Designing an antibody Fv against a bacterial STAS domain protein

The starting design is an antibody Fv, a pair of heavy and light variable domains, modelled against a mostly helical face of a bacterial STAS domain-containing protein.

Target: MDFKAEKFGDVTVIHIFLSRATLAKAVEFKDYAISMINNGNTKLIADLSICEYIDSTFLGAMVSVLKKTNTMGGDLRLVYNKEVTNLMFVLTRMDKVFKVFTVLNDAISSFNPGFGTLTWK

Starting design: VH: EVQLVQSGAEVKKPGESLKISCKGSGYESDNYWVGWVRQMPGKGLEWMGDIFYVLSKTTYSEKFKVQVTISADKSISTAYLQWSSLKASDTAMYYCARTASINSSEGITGLAYWGQGTLVTVSS VL: DIVMTQTPLSLSVTPGQPASISCRSSQSLVTVNGLSLLHWYLQKPGQSPQLLIYKVSNRFSGVPDRFSGSGSGTDFTLKISRVEAEDVGVYYCSQDSYLPYTFGQGTKVEIK

The two are predicted to dock like this:
């Protein structure tokens, strides 16, 4: 199974079990994520932590998902930490379009920043 | 073939508003950045900012952030550069330029395609 | 802001001879991935700039083999192995490794 969803409150993590996220799986990922958005799951995380390579087609699918969830007031946030995957995001400047994390728990917490982060000065 | 066609030259007075355009053609994808580059008379090139076309996500040089607005209208494949109040120091040539699509497998970076420029003259 | 410094600022070349333009950045252009987003543009007289070389050494589509780029870190070079009349114009290096993106001041190349 290439994709697995896991819920953390109102946040949905899509675990991407692909070492290479490419053209072959781009449409399947897009359809999977858009189905979740249409069912009301608009706070999404794409977990690419095992992904060693991403091509431009899969990246375009992720942009389509981001566009869709933004229309619903949501967001798609990313987790990746492999050097080659990070390279593709920097080369396309997609690291400036998505909110990006290297650790999954940081991405999950990013949707609910108020707890433990506010200190009155 | 990718082409960027900019609106015509403008002659304006200080304090007037202006919106210049950059119309693109030749690609199906809208996953690219459109940037604006200023060239003052006899001077070099200055990056002003850009927009990720499909999401209208803007990035500005701090020098220009409060002076101009960058926007796009995807329905007509057009990006805009806009001033609310021109100054004489805004007299320059303004180029739009865009990156290759992020969907391209070739890994091309930088400003691959350029418009012809729009000369803006601001004088009393 | 990263300052891009080109030398020379002007270059007069006999046709068929080589030319070399240096570009130095005030900070390393190496990103976290080891890449430098250093590009070269040519602005021919009366024309818009055009992309020649991207990512230090890659020729853009339609750019003749006589153009080559090299360098790393803070020091970069554009070489023209045999200058032709059509190569006249102002050459700019640029970086988009870090915001704000910046250009060198330009090198005017002309034929003597």
């Amino acid at each position: 199974m290439d994709f697995k969803a896991e819920k953390f409150g109102d946040v949905t993590v899509i675990h991407i079990f692909l070492s290479r996220a490419t053209l072959a799986k781009a449409v399947e990922f897009k359809d999977y994520a858009i189905s979740m958005i249409n069912n009301g799951n608009t706070k999404l995380i794409a977990d690419l932590s095992i992904c060693e390579y991403i091509d431009s087609t899969f990246l375009g699918a992720m942009v389509s998902v981001l566009k869709k969830t933004n229309t619903m007031g949501g967001d798609l946030r990313l987790v990746y930490n492999k050097e080659v995957t990070n390279l593709m995001f920097v080369l396309t400047r997609m690291d400036k379009v998505f909110k990006v994390f290297t650790v999954l728990n940081d991405a999950i917490s990013s949707f609910n920043p108020g707890f433990g982060t506010l200190t009155w000065k | 073939e990718v082409q960027l066609v900019q609106s015509g030259a403008e002659v304006k007075k200080p304090g007037e508003s202006l919106k210049i355009s950059c119309k693109g053609s030749g690609y199906e994808s809208d996953n690219y950045w459109v940037g604006w580059v200023r060239q003052m008379p006899g001077k070099g090139l200055e990056w002003m900012g850009d927009i990720f076309y499909v999401l209208s996500k803007t990035t500005y040089s701090e020098k220009f952030k409060v002076q101009v607005t960058i926007s796009a209208d995807k329905s007509i494949s057009t990006a805009y550069l806009q001033w609310s109040s021109l100054k004489a120091s805004d007299t320059a040539m303004y180029y739009c330029a865009r990156t290759a699509s992020i969907n391209s497998s070739e890994g091309i970076t930088g400003l691959a395609y350029w418009g012809q420029g729009t000369l803006v003259t601001v004088s009393s | 802001d990263i300052v891009m410094t080109q030398t020379p600022l002007s270059l007069s070349v006999t046709p068929g001879q080589p030319a070399s333009i240096s570009c130095r950045s005030s900070q390393s252009l190496v990103t976290v991935n080891g890449l430098s987003l250093l590009h070269w543009y040519l602005q021919k007289p009366g024309q818009s700039p055009q992309l020649l070389i991207y990512k230090v050494s890659n020729r853009f589509s339609g750019v003749p083999d006589r153009f080559s780029g090299s360098g790393s870190g803070t020091d970069f070079t554009l070489k023209i192995s045999r200058v032709e009349a059509e190569d006249v114009g102002v050459y700019y290096c640029s970086q988009d490794s870090y915001l704000p993106y910046t250009f060198g001041q330009g090198t005017k190349v002309e034929i003597k």

Nothing here is measured: all structures and outcomes are computed predictions. Binder residues carry H: or L: for the heavy or light chain, target residues have no prefix, and numbering is sequential along each chain.

The target's loop residue Arg93 forms a salt bridge with H:Asp50 and a hydrogen bond with L:Tyr101, and rests against H:Trp33. Next to it, H:Trp33 and H:Phe52 cover Met94 and Val97, while H:Ile102 meets Thr92 and Met94. On one flank, H:Val54 and H:Leu55 lie against Lys67, the leucine also reaching Leu66. On the other, L:Leu35 contacts Leu87 and Leu91, and L:Asn33 touches Leu87 and hydrogen-bonds to Asn86. This design is the first running best.

Trial 1. H:Trp33Ala, in CDR-H1, gives a large predicted loss. The tryptophan spans Arg93, Met94 and Val97, and with alanine the Fv cannot be placed reliably. A methyl group probably cannot replace a broad ring that suits both the flat end of an arginine and its nonpolar neighbours. The starting design stands.

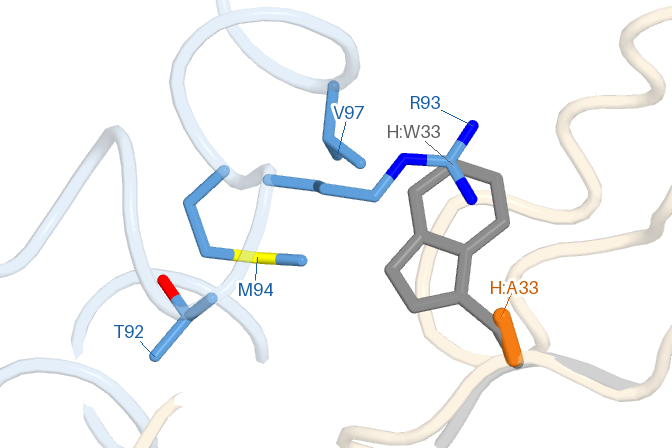
H:Trp33Ala overlaid on the earlier pose, with the old side chain gray, the new one orange, and target residues Thr92, Arg93, Met94 and Val97 blue. The close-ups each come from a single predicted structure, whose polar contacts are dashed; the description keeps to bonds found in a majority of the models.

Trial 2. H:Asp50Leu + L:Asn33Met + L:Tyr101Phe, in CDR-H2, L1 and L3, is strongly disfavored by the calculation and is dropped. The mutations remove the salt bridge and hydrogen bond to Arg93 and the hydrogen bond to Asn86, and no dependable pose remains. Depriving Arg93 of polar partners is a plausible cause, but the three effects cannot be separated.

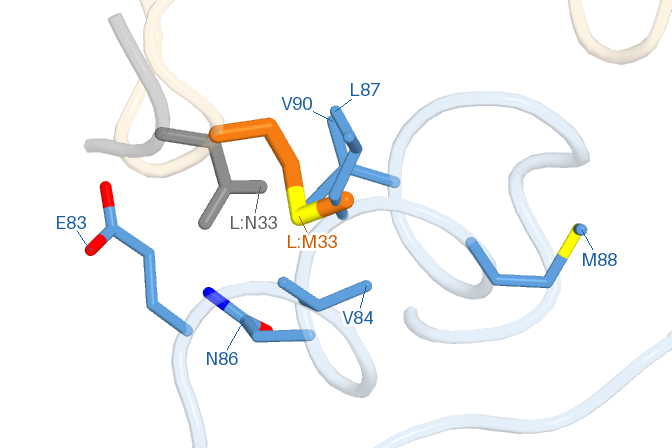
L:Asn33Met overlaid on the earlier pose, near target residues Glu83, Asn86, Leu87 and Val90.

Trial 3. H:Asn31Pro, in CDR-H1, is predicted to weaken binding. The asparagine only grazes Gly60 and Val63, yet the variant's placement is uncertain. With so little contact to lose, the cost may come from proline itself, which restricts the loop's backbone and lacks an amide hydrogen. The mutation is not kept.

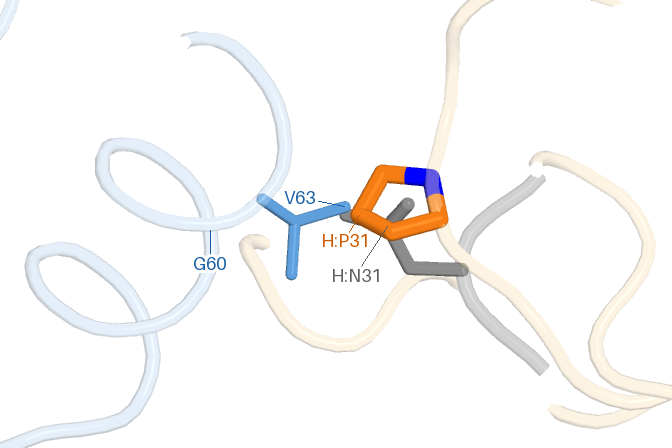
H:Asn31Pro with target residues Gly60 and Val63.

Trial 4. With L:Leu35Lys, in CDR-L1, the Fv is predicted to bind far more weakly. The leucine sits against Leu87 and Leu91, whereas the lysine variant has no well-defined docking. These hydrocarbon side chains presumably offer a charged amine nothing in exchange for the water it would shed. Leucine stays.

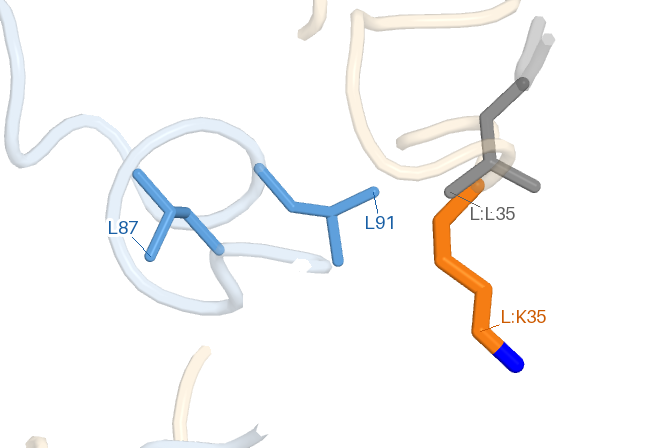
L:Leu35Lys with target residues Leu87 and Leu91.

Trial 5. H:Asn103Tyr, in CDR-H3, brings a predicted gain. Where asparagine only brushes Ser56 and Gly60, tyrosine settles against both, and elsewhere H:Lys57 gains contact with Val97. A glycine leaves a shallow patch on a helix, which a flat ring may cover well. This variant becomes the running best.

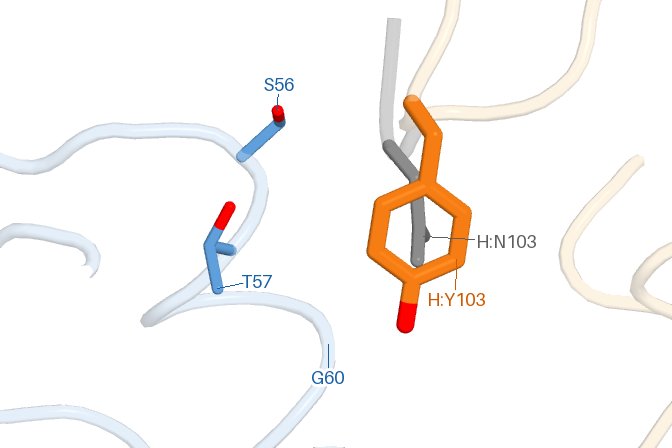
H:Asn103Tyr with target residues Ser56, Thr57 and Gly60.

Trial 6. L:Asp96Gln, in CDR-L3, is predicted to weaken binding greatly and is discarded. The aspartate has only marginal contact with Arg93; glutamine has no lasting contact with the target, and H:Thr109 leaves Leu91. Because charges attract across a gap, the aspartate may help hold Arg93 more than its light touch suggests.

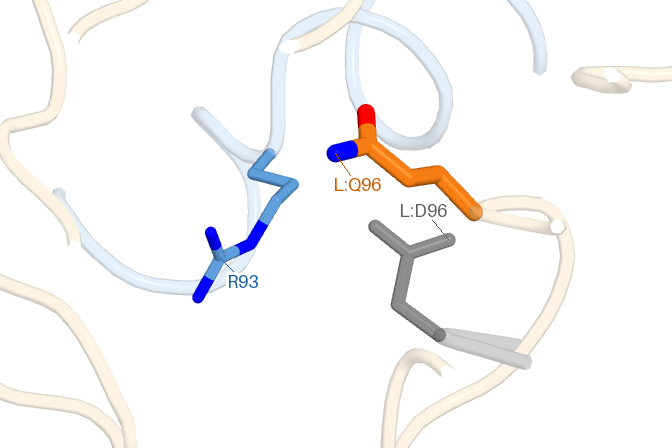
L:Asp96Gln with target residue Arg93.

Trial 7. H:Val54Phe + H:Tyr103Phe + H:Ile108Thr, in CDR-H2 and H3, produces a large predicted loss. H:Phe54 still meets Lys67, the ring at H:103 moves from Ser56 and Gly60 to Leu59, Gly60 and Val63, and H:108 has no stable contact before or after. The whole pose shifts. H:Asp30 and H:Asn31 gain polar bonds to Lys67 and L:Thr31 reaches Leu91, but H:Ile102 loses Leu59 and Thr92, and H:Thr109 loses Leu91. The lost CDR-H3 packing may outweigh the additions, though no single mutation can be blamed. None is kept.

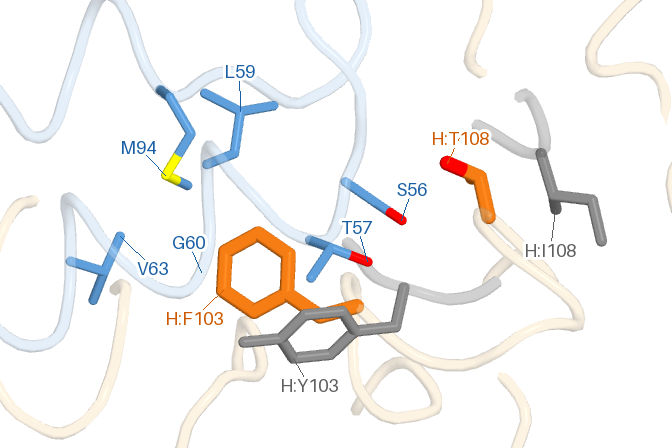
H:Tyr103Phe + H:Ile108Thr with target residues including Ser56, Leu59, Gly60, Val63 and Met94.

Trial 8. The calculation heavily disfavors H:Phe52Arg, in CDR-H2. Phenylalanine lies on Met94 and Val97, and with arginine no convincing complex emerges. As in trial 4, the likely problem is a charge placed against nonpolar side chains. The running best is unchanged.

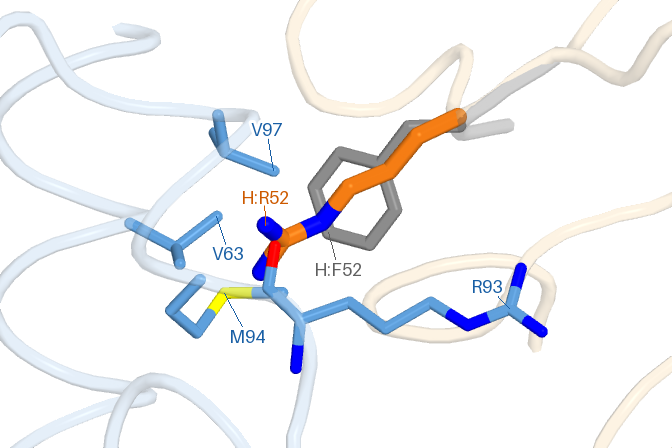
H:Phe52Arg overlaid on the earlier pose, with target residues Val63, Arg93, Met94 and Val97.

Trial 9. H:Asp50Arg, in CDR-H2, is predicted to bind much more weakly. The salt bridge to Arg93 is removed, and the Fv finds no reliable position. A longer, positive side chain would be expected to crowd and repel Arg93. Together with trial 2, this suggests a need for negative charge here, and aspartate is retained.

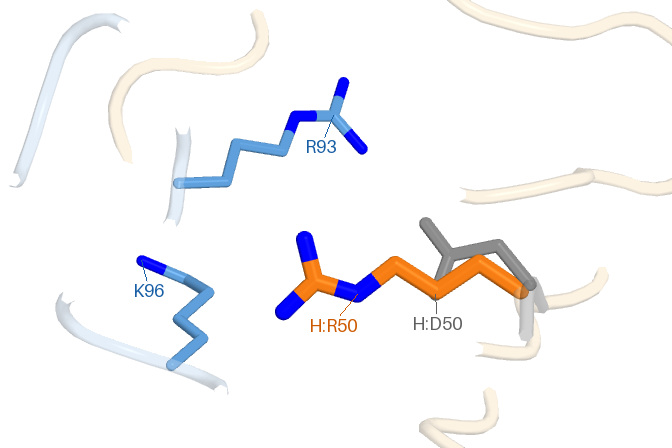
H:Asp50Arg overlaid on the earlier pose, with target residues Arg93 and Lys96.

Trial 10. H:Tyr103Arg, in CDR-H3, leads to a large predicted loss. The ring that covers Ser56 and Gly60 is gone, and the pose becomes uncertain. Being larger than the original asparagine seems insufficient: a flexible, charged chain probably fits this uncharged patch poorly. Tyrosine stays.

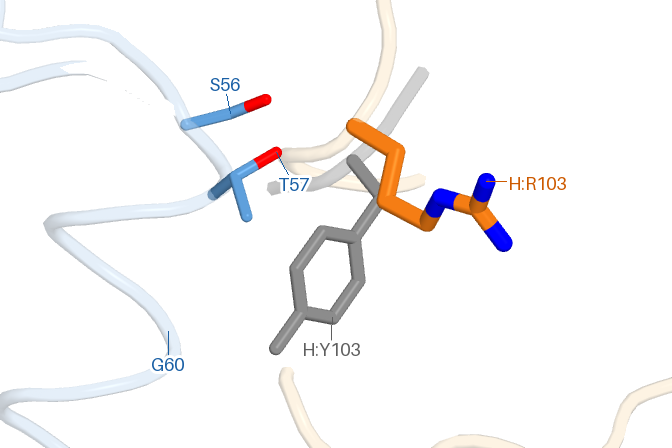
H:Tyr103Arg overlaid on the earlier pose, with target residues Ser56, Thr57 and Gly60.

Trial 11. L:Asn33Gly, in CDR-L1, leaves predicted binding about the same. In the running best the asparagine rests on Leu87, without its initial hydrogen bond to Asn86. Glycine only skims Glu83 and Leu87, while H:Lys57 gains a hydrogen bond to the Val97 backbone. Either this side chain contributes little or the new bond offsets its removal. The mutation is not carried forward.

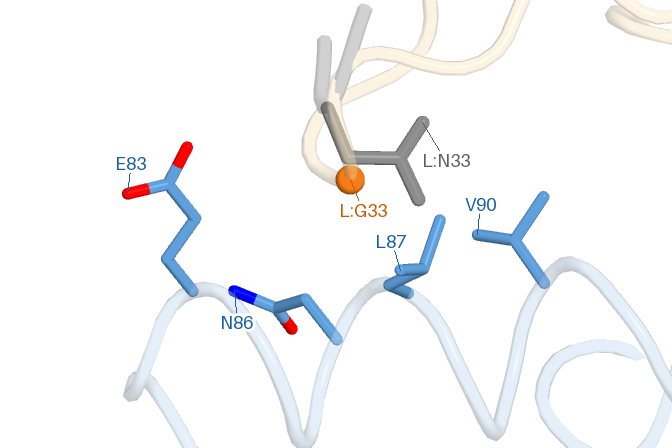
L:Asn33Gly with target residues Glu83, Asn86, Leu87 and Val90.

Trial 12. H:Val54Ser, in CDR-H2, is predicted to strengthen binding. Valine presses against Lys67, whereas serine only just reaches Val63 and Lys67. Meanwhile H:Asp30 forms a salt bridge with Lys67, and H:Trp33 regains contact with Met94. A small polar residue may give the lysine room to pair with the aspartate, although trial 7 shows that this bridge does not guarantee a gain. Serine joins the running best.

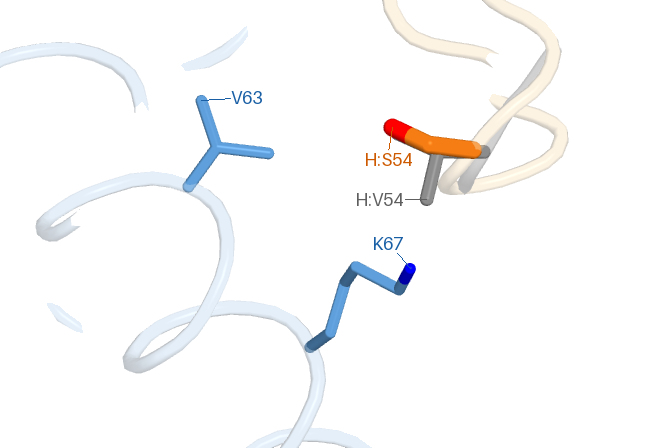
H:Val54Ser with target residues Val63 and Lys67.

Trial 13. H:Asn31Leu + H:Tyr32Phe + H:Ile108Val, in CDR-H1 and H3, is favored by the calculation. H:Leu31 turns a glancing contact with Val63 into nonpolar packing, and H:32 has no consistent contact in either form. H:Val108, unlike the isoleucine, lies against Thr92 and makes a backbone-to-backbone hydrogen bond with Leu91. Elsewhere H:Lys57 trades its Val97 contact for a hydrogen bond to the Lys96 backbone, and H:Tyr103 loses Gly60. The new contacts at H:31 and H:108 could each explain the gain, but neither is tested alone. All three mutations are carried forward.

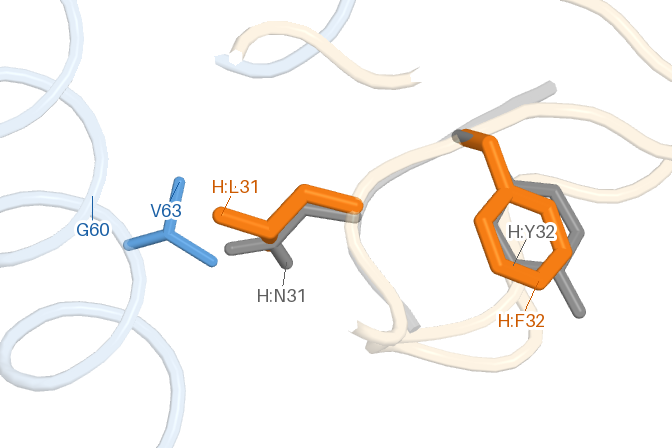
H:Asn31Leu + H:Tyr32Phe with target residues Gly60 and Val63.

Trial 14. H:Leu55Trp, in CDR-H2, is predicted to weaken binding sharply. Tryptophan keeps the contacts with Leu66 and Lys67 and adds Asn70 and Val97, while H:Ile102 gains a backbone hydrogen bond to Ser56. These contacts do not explain the loss. The bulky ring may fit only with strain, but that is conjecture. Leucine is retained.

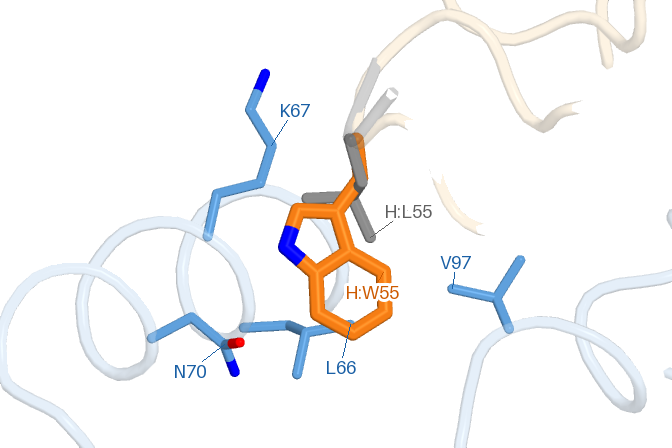
H:Leu55Trp with target residues Leu66, Lys67, Asn70 and Val97.

Trial 15. H:Val34Ile + H:Ala100Arg + H:Ser101Asp, in CDR-H1 and H3, yields a predicted gain and is kept. None of these positions holds a contact with the target before or after, and L:Lys55 loses its contact with Leu91, so the interface offers no explanation. An indirect effect on loop shape is possible, with no way to credit one mutation.

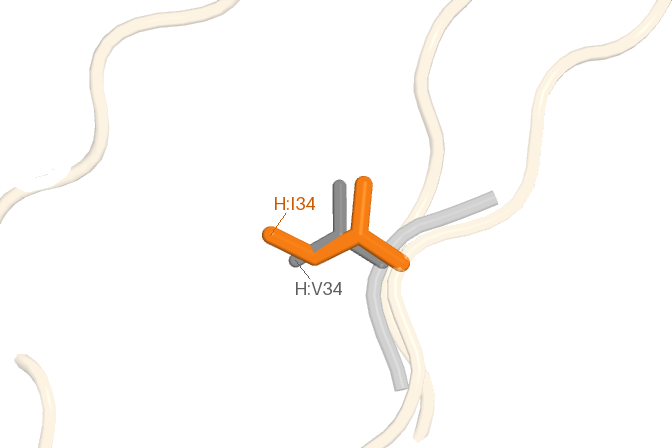
H:Val34Ile, with no target residue near enough to draw.

The design from trial 15 is the best overall, with a confidently modelled interface and a large predicted gain over the start. It carries H:Asn31Leu + H:Tyr32Phe + H:Val34Ile + H:Val54Ser + H:Ala100Arg + H:Ser101Asp + H:Asn103Tyr + H:Ile108Val, and its light chain is unchanged.

Final design: VH: EVQLVQSGAEVKKPGESLKISCKGSGYESDLFWIGWVRQMPGKGLEWMGDIFYSLSKTTYSEKFKVQVTISADKSISTAYLQWSSLKASDTAMYYCARTRDIYSSEGVTGLAYWGQGTLVTVSS VL: DIVMTQTPLSLSVTPGQPASISCRSSQSLVTVNGLSLLHWYLQKPGQSPQLLIYKVSNRFSGVPDRFSGSGSGTDFTLKISRVEAEDVGVYYCSQDSYLPYTFGQGTKVEIK

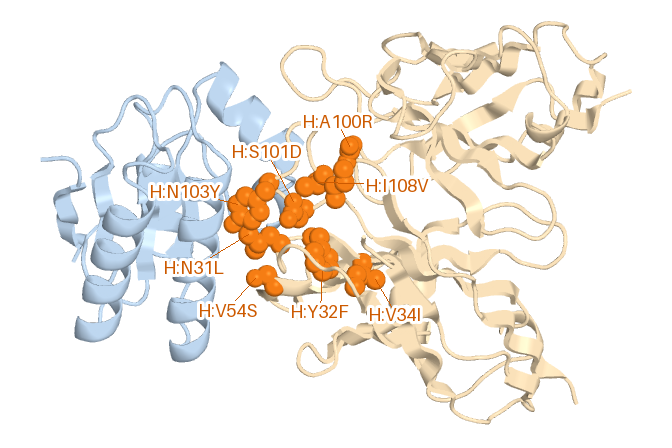
The final complex, with the target pale blue, the binder pale orange and the side chains that differ from the start as orange spheres.

Against this target, the predictions favor acidic and aromatic partners around Arg93. In the final model H:Asp50 and L:Asp96 both form salt bridges with it, while H:Trp33 and L:Tyr101 lie alongside. On the neighbouring helices they favor nonpolar side chains: H:Trp33 and H:Phe52 over Met94 and Val97, L:Leu35 on Leu87 and Leu91, and the medium-sized H:Leu55 on Val63, Leu66 and Lys67.

Around that core, the predictions favor tyrosine at H:103 beside Ser56, and a small polar residue at H:54, with H:Asp30 paired to Lys67. H:Leu31 on Val63 and H:Val108 by Leu91 and Thr92 are supported only as part of a combination, while L:33 tolerates losing its side chain. The changes they argue against are neutralizing or reversing the charges near Arg93, putting positive charge at H:52, H:103 or L:35, removing the ring at H:33, and introducing proline at H:31 or tryptophan at H:55.